# Antibody Fv variants against a Salinibacter nucleotidyltransferase

Target, a nucleotidyltransferase from Salinibacter: MSSASTKTARPPQEDRLAERIVERLEGRGVRKIILFGSRVWGEPYPDSDLDVLVILDEDGRSENSAEKGALYRQVSKPLRDLQREMPLDLIVHTEGMHRRFRERDSMFARKVLEEGEVIYENGD

Starting Fv, numbered sequentially along its heavy (H:) and light (L:) chains: VH: EVTLKESGPALVKPTQTLTLTCTFSGFSLRKRPLTSGWIRQPPGKALEWLANISLLNNKYYNPSLKNRLTISKDTSKNQVVLTMTNMDPVDTATYYCARVVLGDFVVWGQGTMVTVSS VL: DIQMTQSPSSLSASVGDRVTITCLASEDIRNDLAWYQQKPGKAPKLLIYAASSLESGVPSRFSGSGSGTDYTLTISSLQPEDFATYYCQQNYSYPYTFGGGTKVEIK

Predicted complex (target, then binder):
Amino acid sequence: MSSASTKTARPPQEDRLAERIVERLEGRGVRKIILFGSRVWGEPYPDSDLDVLVILDEDGRSENSAEKGALYRQVSKPLRDLQREMPLDLIVHTEGMHRRFRERDSMFARKVLEEGEVIYENGD
Amino acid sequence: EVTLKESGPALVKPTQTLTLTCTFSGFSLRKRPLTSGWIRQPPGKALEWLANISLLNNKYYNPSLKNRLTISKDTSKNQVVLTMTNMDPVDTATYYCARVVLGDFVVWGQGTMVTVSS
Amino acid sequence: DIQMTQSPSSLSASVGDRVTITCLASEDIRNDLAWYQQKPGKAPKLLIYAASSLESGVPSRFSGSGSGTDYTLTISSLQPEDFATYYCQQNYSYPYTFGGGTKVEIK
């Protein structure tokens, strides 16, 4: 009953960007994509970022800053032009990083995992 | 490849509720959510958009039919469901489901003809 | 609601002719316009999206042009398989709306 369908006459930017994010990342070693933050949970300002968690289909990389930067660029490069439509706040996890994220069970982790919207998951 | 198929009754009496089901094949809606929608076409007339359900489970309805339409997703059955209340003979049409990409209807089902009469 | 006015409502043309179909929006839709082909007894098929972008697998004789409120579908050399009804559709704002259709008959 309380859907976001009546907010504006124009299609919400979040719906269209979600479709584009999946299109750009599908087939690039991505296991799962979750949208979260104010544009999913709350009442965003017009300039609010779209918060995106991307889980890569790999487990073996170190968590040092150089390797985290490479993982970030692996995901952010295909999405670069979408920043013009709406700024993206991008978090990138390997499977190992994501396992630790779940195991820490912080309030942030719970909110992302329980109230975030999964827009892509590789089923194999 | 994504394929879609509509199913539902061919004949409905006035005032009854129509339930149409769009079944997706070749993948799981749970694991690969899609934006999808419903469009109808009365015989010999133009296409009319009815409703969309987005990747984010946001639901959008044609305001001329807003109080009559409900769209939902049943991932356990790999289906999207449209319910339309208080059917009238003017609602006689072919009903299509479609995959939506950035507002474009890129893949259509074959359509199902629904006749509303006594 | 954005009204889409499509013209002509029907036309007859010979194989090899250049065919032009016009779609007028009641307000600026910023190229958020698609064209569909529908053959008798079949579902519509997407031809053109974003006013001018050709959908994968669609023959290059189809092209779209226009901006603002005025949009055009062109078939550069009509083929026998192009006998169909063509619809424009705006996806700029809800409710999404379609033109009334143009029936193309081969002479």

All structures and effects on binding here were computed rather than measured, and are best read as plausible estimates.

## The heavy-chain loops and CDR-L3

The first candidate, H:L102D, decreased predicted affinity relative to the starting design. In CDR-H3, H:Leu102 had rested against the target's helical Arg16 and Arg20 and made a backbone hydrogen bond with its Glu19. Aspartate offers less nonpolar surface to the arginine stems, a possible cause, although the variant could not be placed reliably.

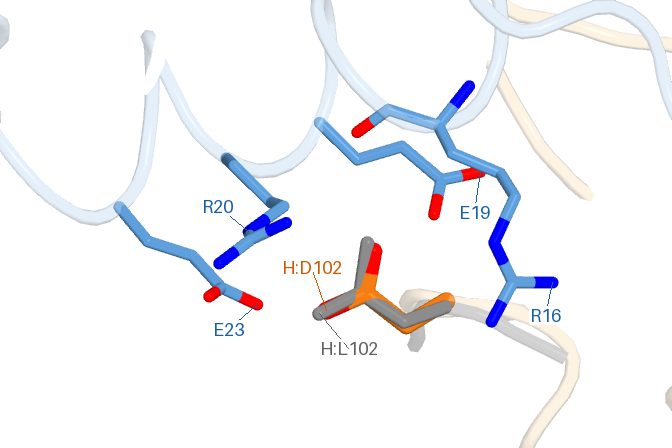
H:L102D near target Arg16, Glu19, Arg20 and Glu23, with the old side chain gray, the new one orange and target residues blue. Here and below, any dashes link polar atoms that lie close in one sampled model; the text counts only contacts that most of the models share.

Together, H:R32P and H:Y60L were predicted to destabilize the complex. H:Arg32 in CDR-H1 had formed a salt bridge with target Glu26 and touched Tyr120. H:Tyr60 in CDR-H2 had contacted target Ser5 and Pro12 and hydrogen-bonded to Asp15. Neither new side chain could supply those polar bonds, but the binding geometry was uncertain and the two effects were inseparable.

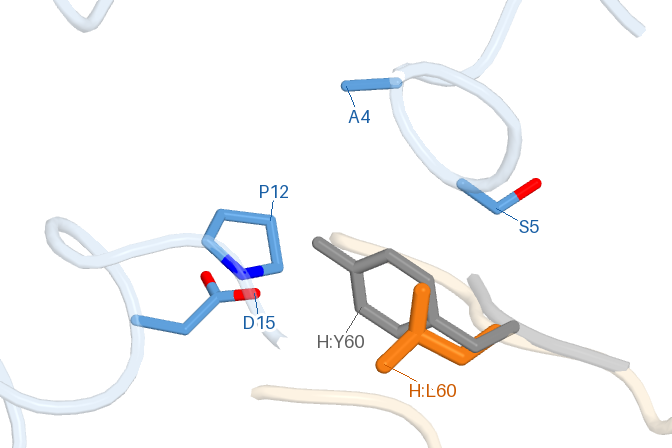
H:Y60L overlaid on the earlier design's pose, with target Ala4, Ser5, Pro12 and Asp15.

The replacement L:Y96W was predicted to be deleterious. L:Tyr96 in CDR-L3 had lain against Pro11 in a target loop. The larger indole may have fitted poorly, though no dependable structure emerged to show this.

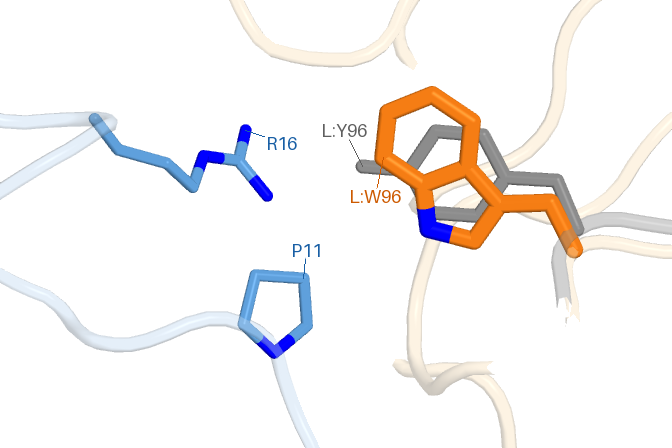
L:Y96W beside target Pro11 and Arg16.

With H:L56D, predicted affinity decreased. H:Leu56 in CDR-H2 had nestled against target Glu14, Leu35 and Glu117. The new arrangement was uncertain, but a carboxylate would plausibly suit neither the nonpolar leucine nor the two acids.

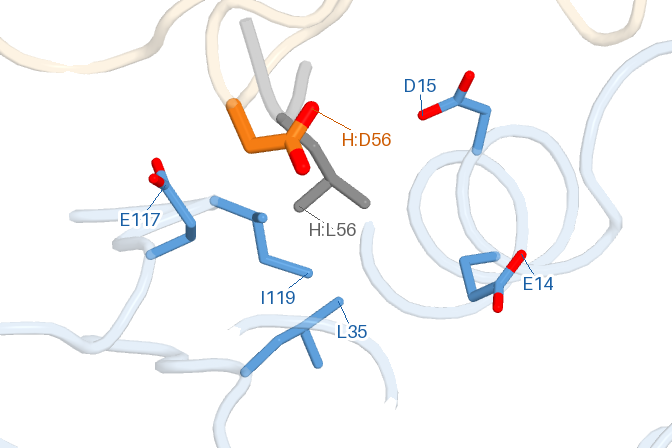
H:L56D overlaid on the earlier design's pose, with target Glu14, Asp15, Leu35, Glu117 and Ile119.

## CDR-H3 and its neighbors around the target helix

H:V101F greatly increased predicted affinity and was carried forward. H:Val101 had only grazed target Glu19, whereas phenylalanine lay against both Glu19 and Glu23, one helical turn apart. The ring probably covered surface that valine could not reach. L:Tyr96 also gained a hydrogen bond to target Arg16.

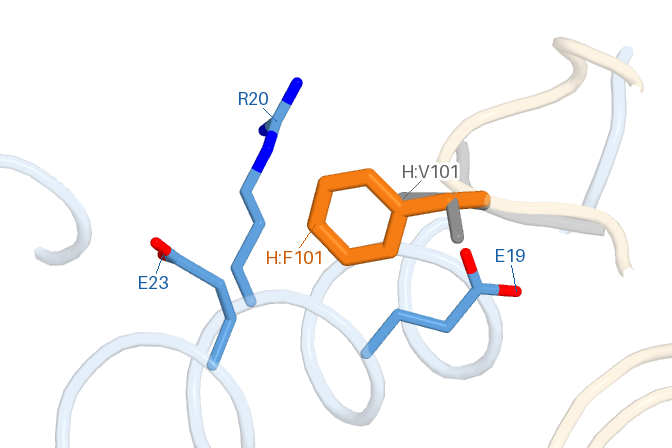
H:V101F with target Glu19, Arg20 and Glu23.

Combining H:L102D with L:D32E was predicted to be about neutral against the best design so far, and the pair was not kept. H:Asp102 retained the backbone bond and the contact with target Arg20, adding a salt bridge there, but lost Arg16 and brought its charge near Glu19. In CDR-L1, the longer L:Glu32 bridged target Arg10 and Arg16, where aspartate had reached only Arg10. New attractions may have offset the repulsion and lost packing.

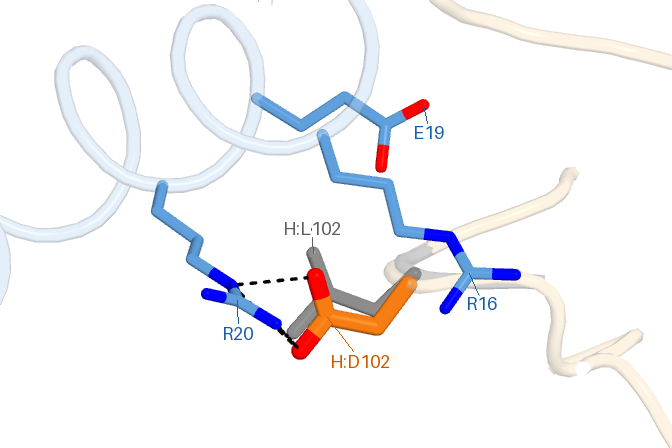
H:L102D with target Arg16, Glu19 and Arg20.

The candidate carrying H:K31S and H:G103L was predicted to destabilize the complex severely. H:Lys31 had shared a backbone hydrogen bond with target Glu121 and a salt bridge with Asp124, while H:Gly103 had just brushed target Arg16. No reliable pose was obtained. Either losing the charge or crowding CDR-H3 with leucine could have been responsible.

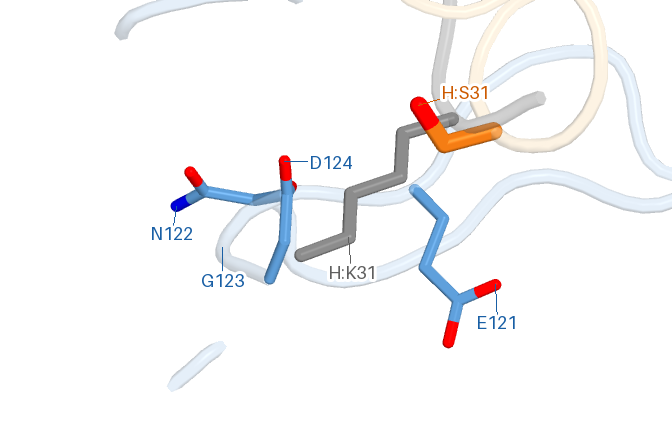
H:K31S with target Glu121, Asn122, Gly123 and Asp124.

On its own, H:L102E was predicted to be deleterious. Glutamate kept the backbone bond to target Glu19 and formed a salt bridge with Arg20, but gave up leucine's packing against Arg16. The charge pair apparently did not repay that loss.

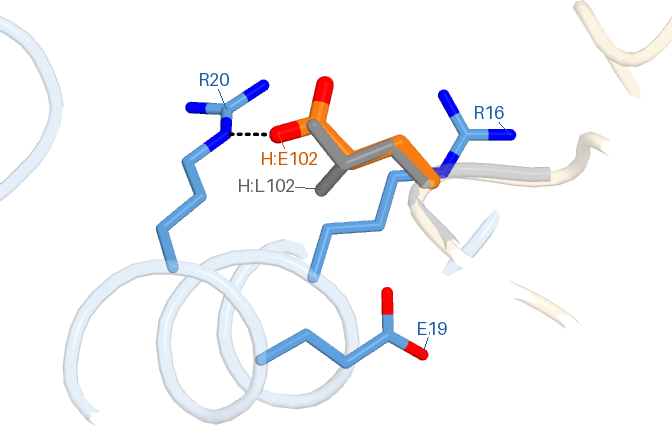
H:L102E beside target Arg16, Glu19 and Arg20.

When H:Y60S and H:L102F were introduced together, predicted affinity decreased sharply. Serine was probably too short to replace tyrosine against target Pro12 and Asp15, and phenylalanine may have been too bulky for leucine's place by Arg16 and Arg20. The modelled complex was too uncertain to confirm either explanation.

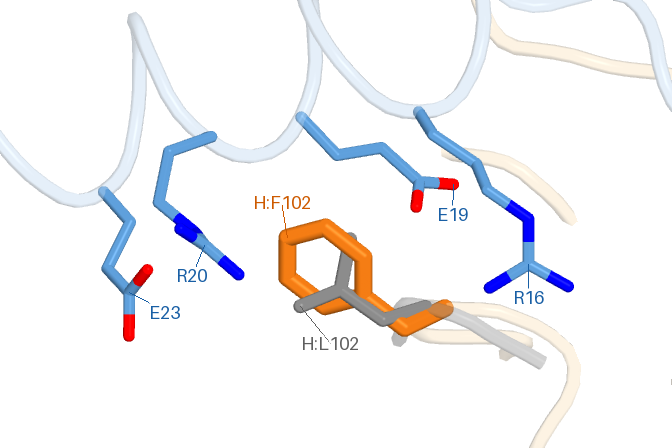
H:L102F with target Arg16, Glu19, Arg20 and Glu23.

## The light-chain contacts and CDR-H1

The pair L:R30N and L:N91G left predicted affinity essentially unchanged and was not retained. Neither residue at L:30 had a persistent target contact, and L:Gly91 preserved asparagine's backbone hydrogen bond to target Arg16. Nearby, L:Asp32 gained a salt bridge with target Arg16, while L:Tyr92 lost its backbone bond to target Arg10.

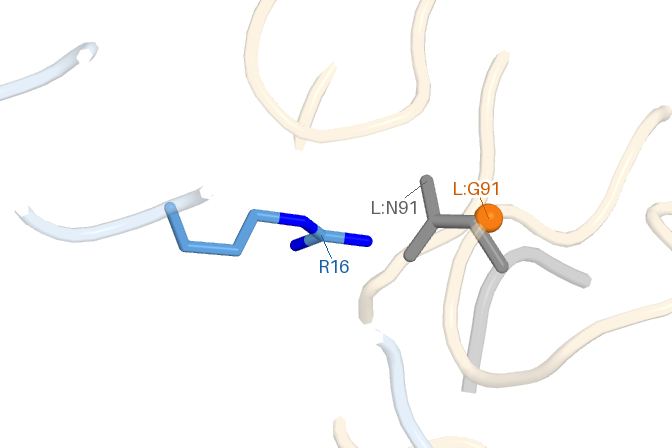
L:N91G beside target Arg16.

H:P33V with H:D104N was predicted to stabilize the complex, and both joined H:V101F in the best design so far. Like proline, H:Val33 rested on Ile119 in a target strand, and neither residue at H:104 engaged the target consistently. H:Thr35 gained packing against target Glu19, while H:Lys31 lost its backbone bond to target Glu121. Removing proline may have let CDR-H1 resettle, but the contacts did not clearly explain the gain or assign it to either replacement.

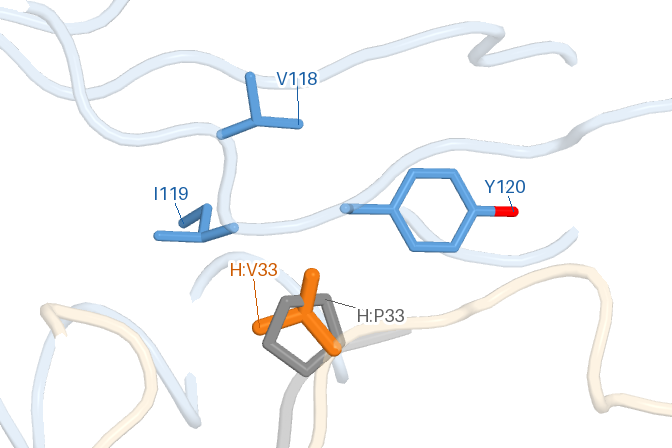
H:P33V with target Val118, Ile119 and Tyr120.

Tried alone, L:N91G was predicted to be neutral and was left out. The bond to target Arg16 survived again, as expected of one made through the backbone. L:Asp32 switched its salt bridge from target Arg10 to Arg16, and L:Tyr96 gained contact with target Pro11.

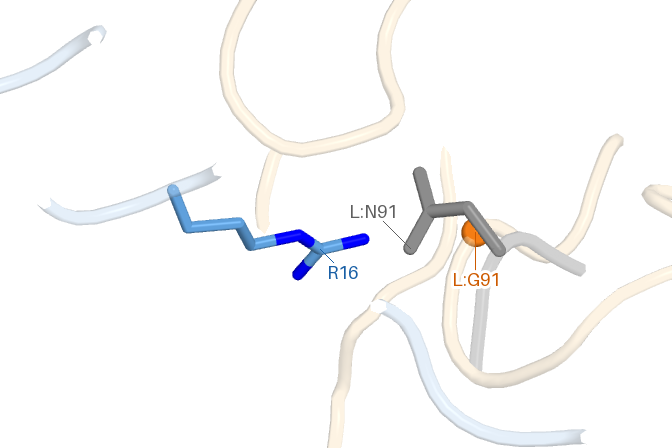
L:N91G with target Arg16.

## The heavy chain facing target Asp15 and Glu19

For H:Y60R, predicted affinity decreased. Arginine stayed against target Pro12 and replaced tyrosine's hydrogen bond to Asp15 with a salt bridge. L:Tyr94 gained a hydrogen bond to that aspartate, but H:Ser54 lost its own, and H:Thr35 and H:Leu55 no longer packed against target Glu19. Disturbing this network seemed to cost more than the salt bridge returned.

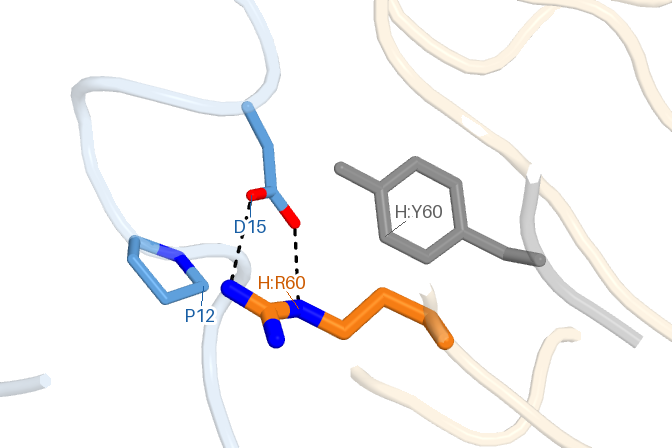
H:Y60R with target Pro12 and Asp15.

A candidate combining H:V33P and H:T35S was predicted to be deleterious. Proline still touched target Ile119, and H:Lys31 recovered its backbone bond to target Glu121. H:Ser35 kept the hydrogen bond to target Glu19 but, lacking threonine's methyl group, lost the packing against it. Either replacement could have contributed.

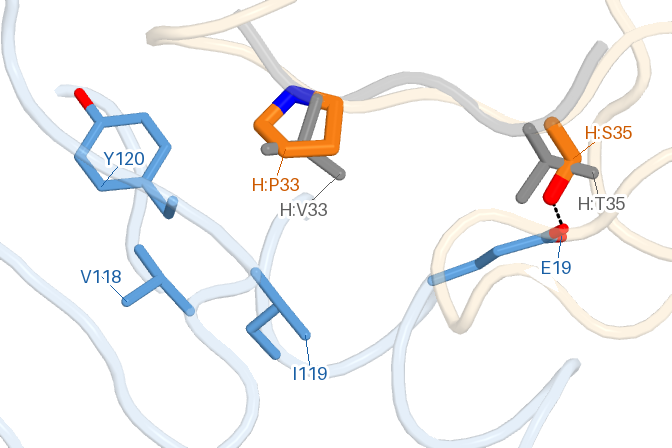
H:V33P and H:T35S with target Glu19, Val118, Ile119 and Tyr120.

H:L102W was predicted to destabilize the complex strongly. Tryptophan kept leucine's contacts with target Arg16, Glu19 and Arg20 and also reached Leu17, so the contacts alone did not explain the result. Strain from fitting a large ring against the helix was one possibility.

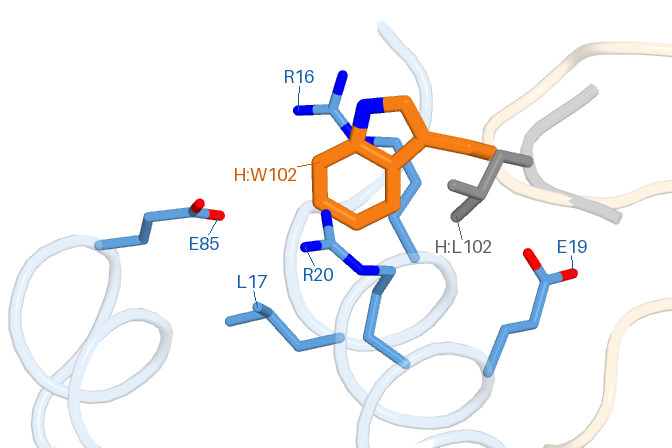
H:L102W with target Arg16, Leu17, Glu19, Arg20 and Glu85.

The replacement H:V100N was predicted to be neutral and was not adopted. Both valine and asparagine only skimmed target Glu19, which may explain the tolerance. Elsewhere, H:Leu56 gained contact with target Ala18, and L:Asn91 lost its backbone bond to target Arg16.

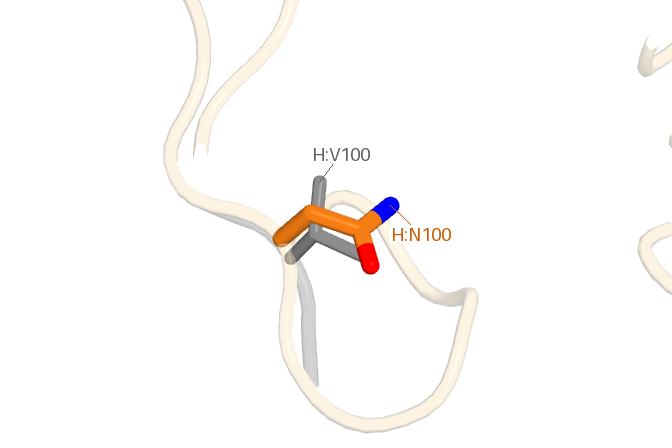
H:V100N, with no target residue close enough to be drawn.

## The whole interface

The best design overall carried H:P33V, H:V101F and H:D104N, and its predicted affinity was far above that of the start.

Its sequence was: VH: EVTLKESGPALVKPTQTLTLTCTFSGFSLRKRVLTSGWIRQPPGKALEWLANISLLNNKYYNPSLKNRLTISKDTSKNQVVLTMTNMDPVDTATYYCARVFLGNFVVWGQGTMVTVSS VL: DIQMTQSPSSLSASVGDRVTITCLASEDIRNDLAWYQQKPGKAPKLLIYAASSLESGVPSRFSGSGSGTDYTLTISSLQPEDFATYYCQQNYSYPYTFGGGTKVEIK

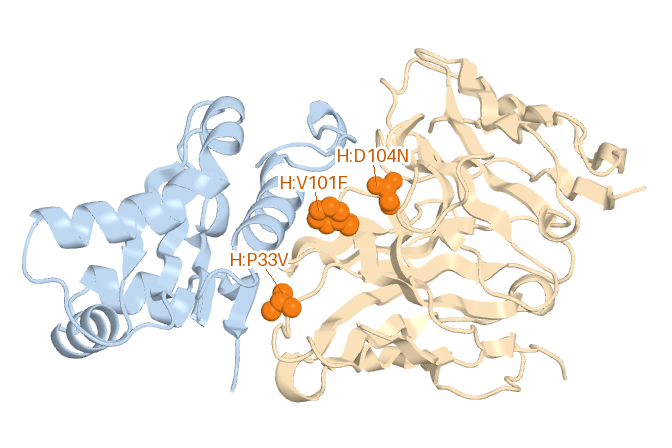
The final complex, with the target pale blue, the binder pale orange and side chains that differ from the start as orange spheres.

The predictions favored well-sized nonpolar side chains against the target's charged helix: an aromatic ring at H:101 over Glu19 and Glu23, the clearest single gain, and leucine at H:102 against Arg16 and Arg20. They also favored leucine at H:56 beside target Leu35, and tyrosine at H:60, which joined H:Ser54 and H:Asn58 in hydrogen-bonding to target Asp15. Support for H:Val33 on target Ile119, H:Thr35 on target Glu19 and H:Asn104 came only from paired replacements. The light chain held the target's Ala9 to Pro11 loop and Arg16, with tyrosine preferred to tryptophan at L:96 and the side chain at L:91 dispensable.

The predictions argued against aspartate at H:56, arginine at H:60, and tryptophan or an unaccompanied acidic replacement at H:102. On this surface, an added salt bridge did not raise predicted affinity when it came at the expense of existing packing or hydrogen bonds.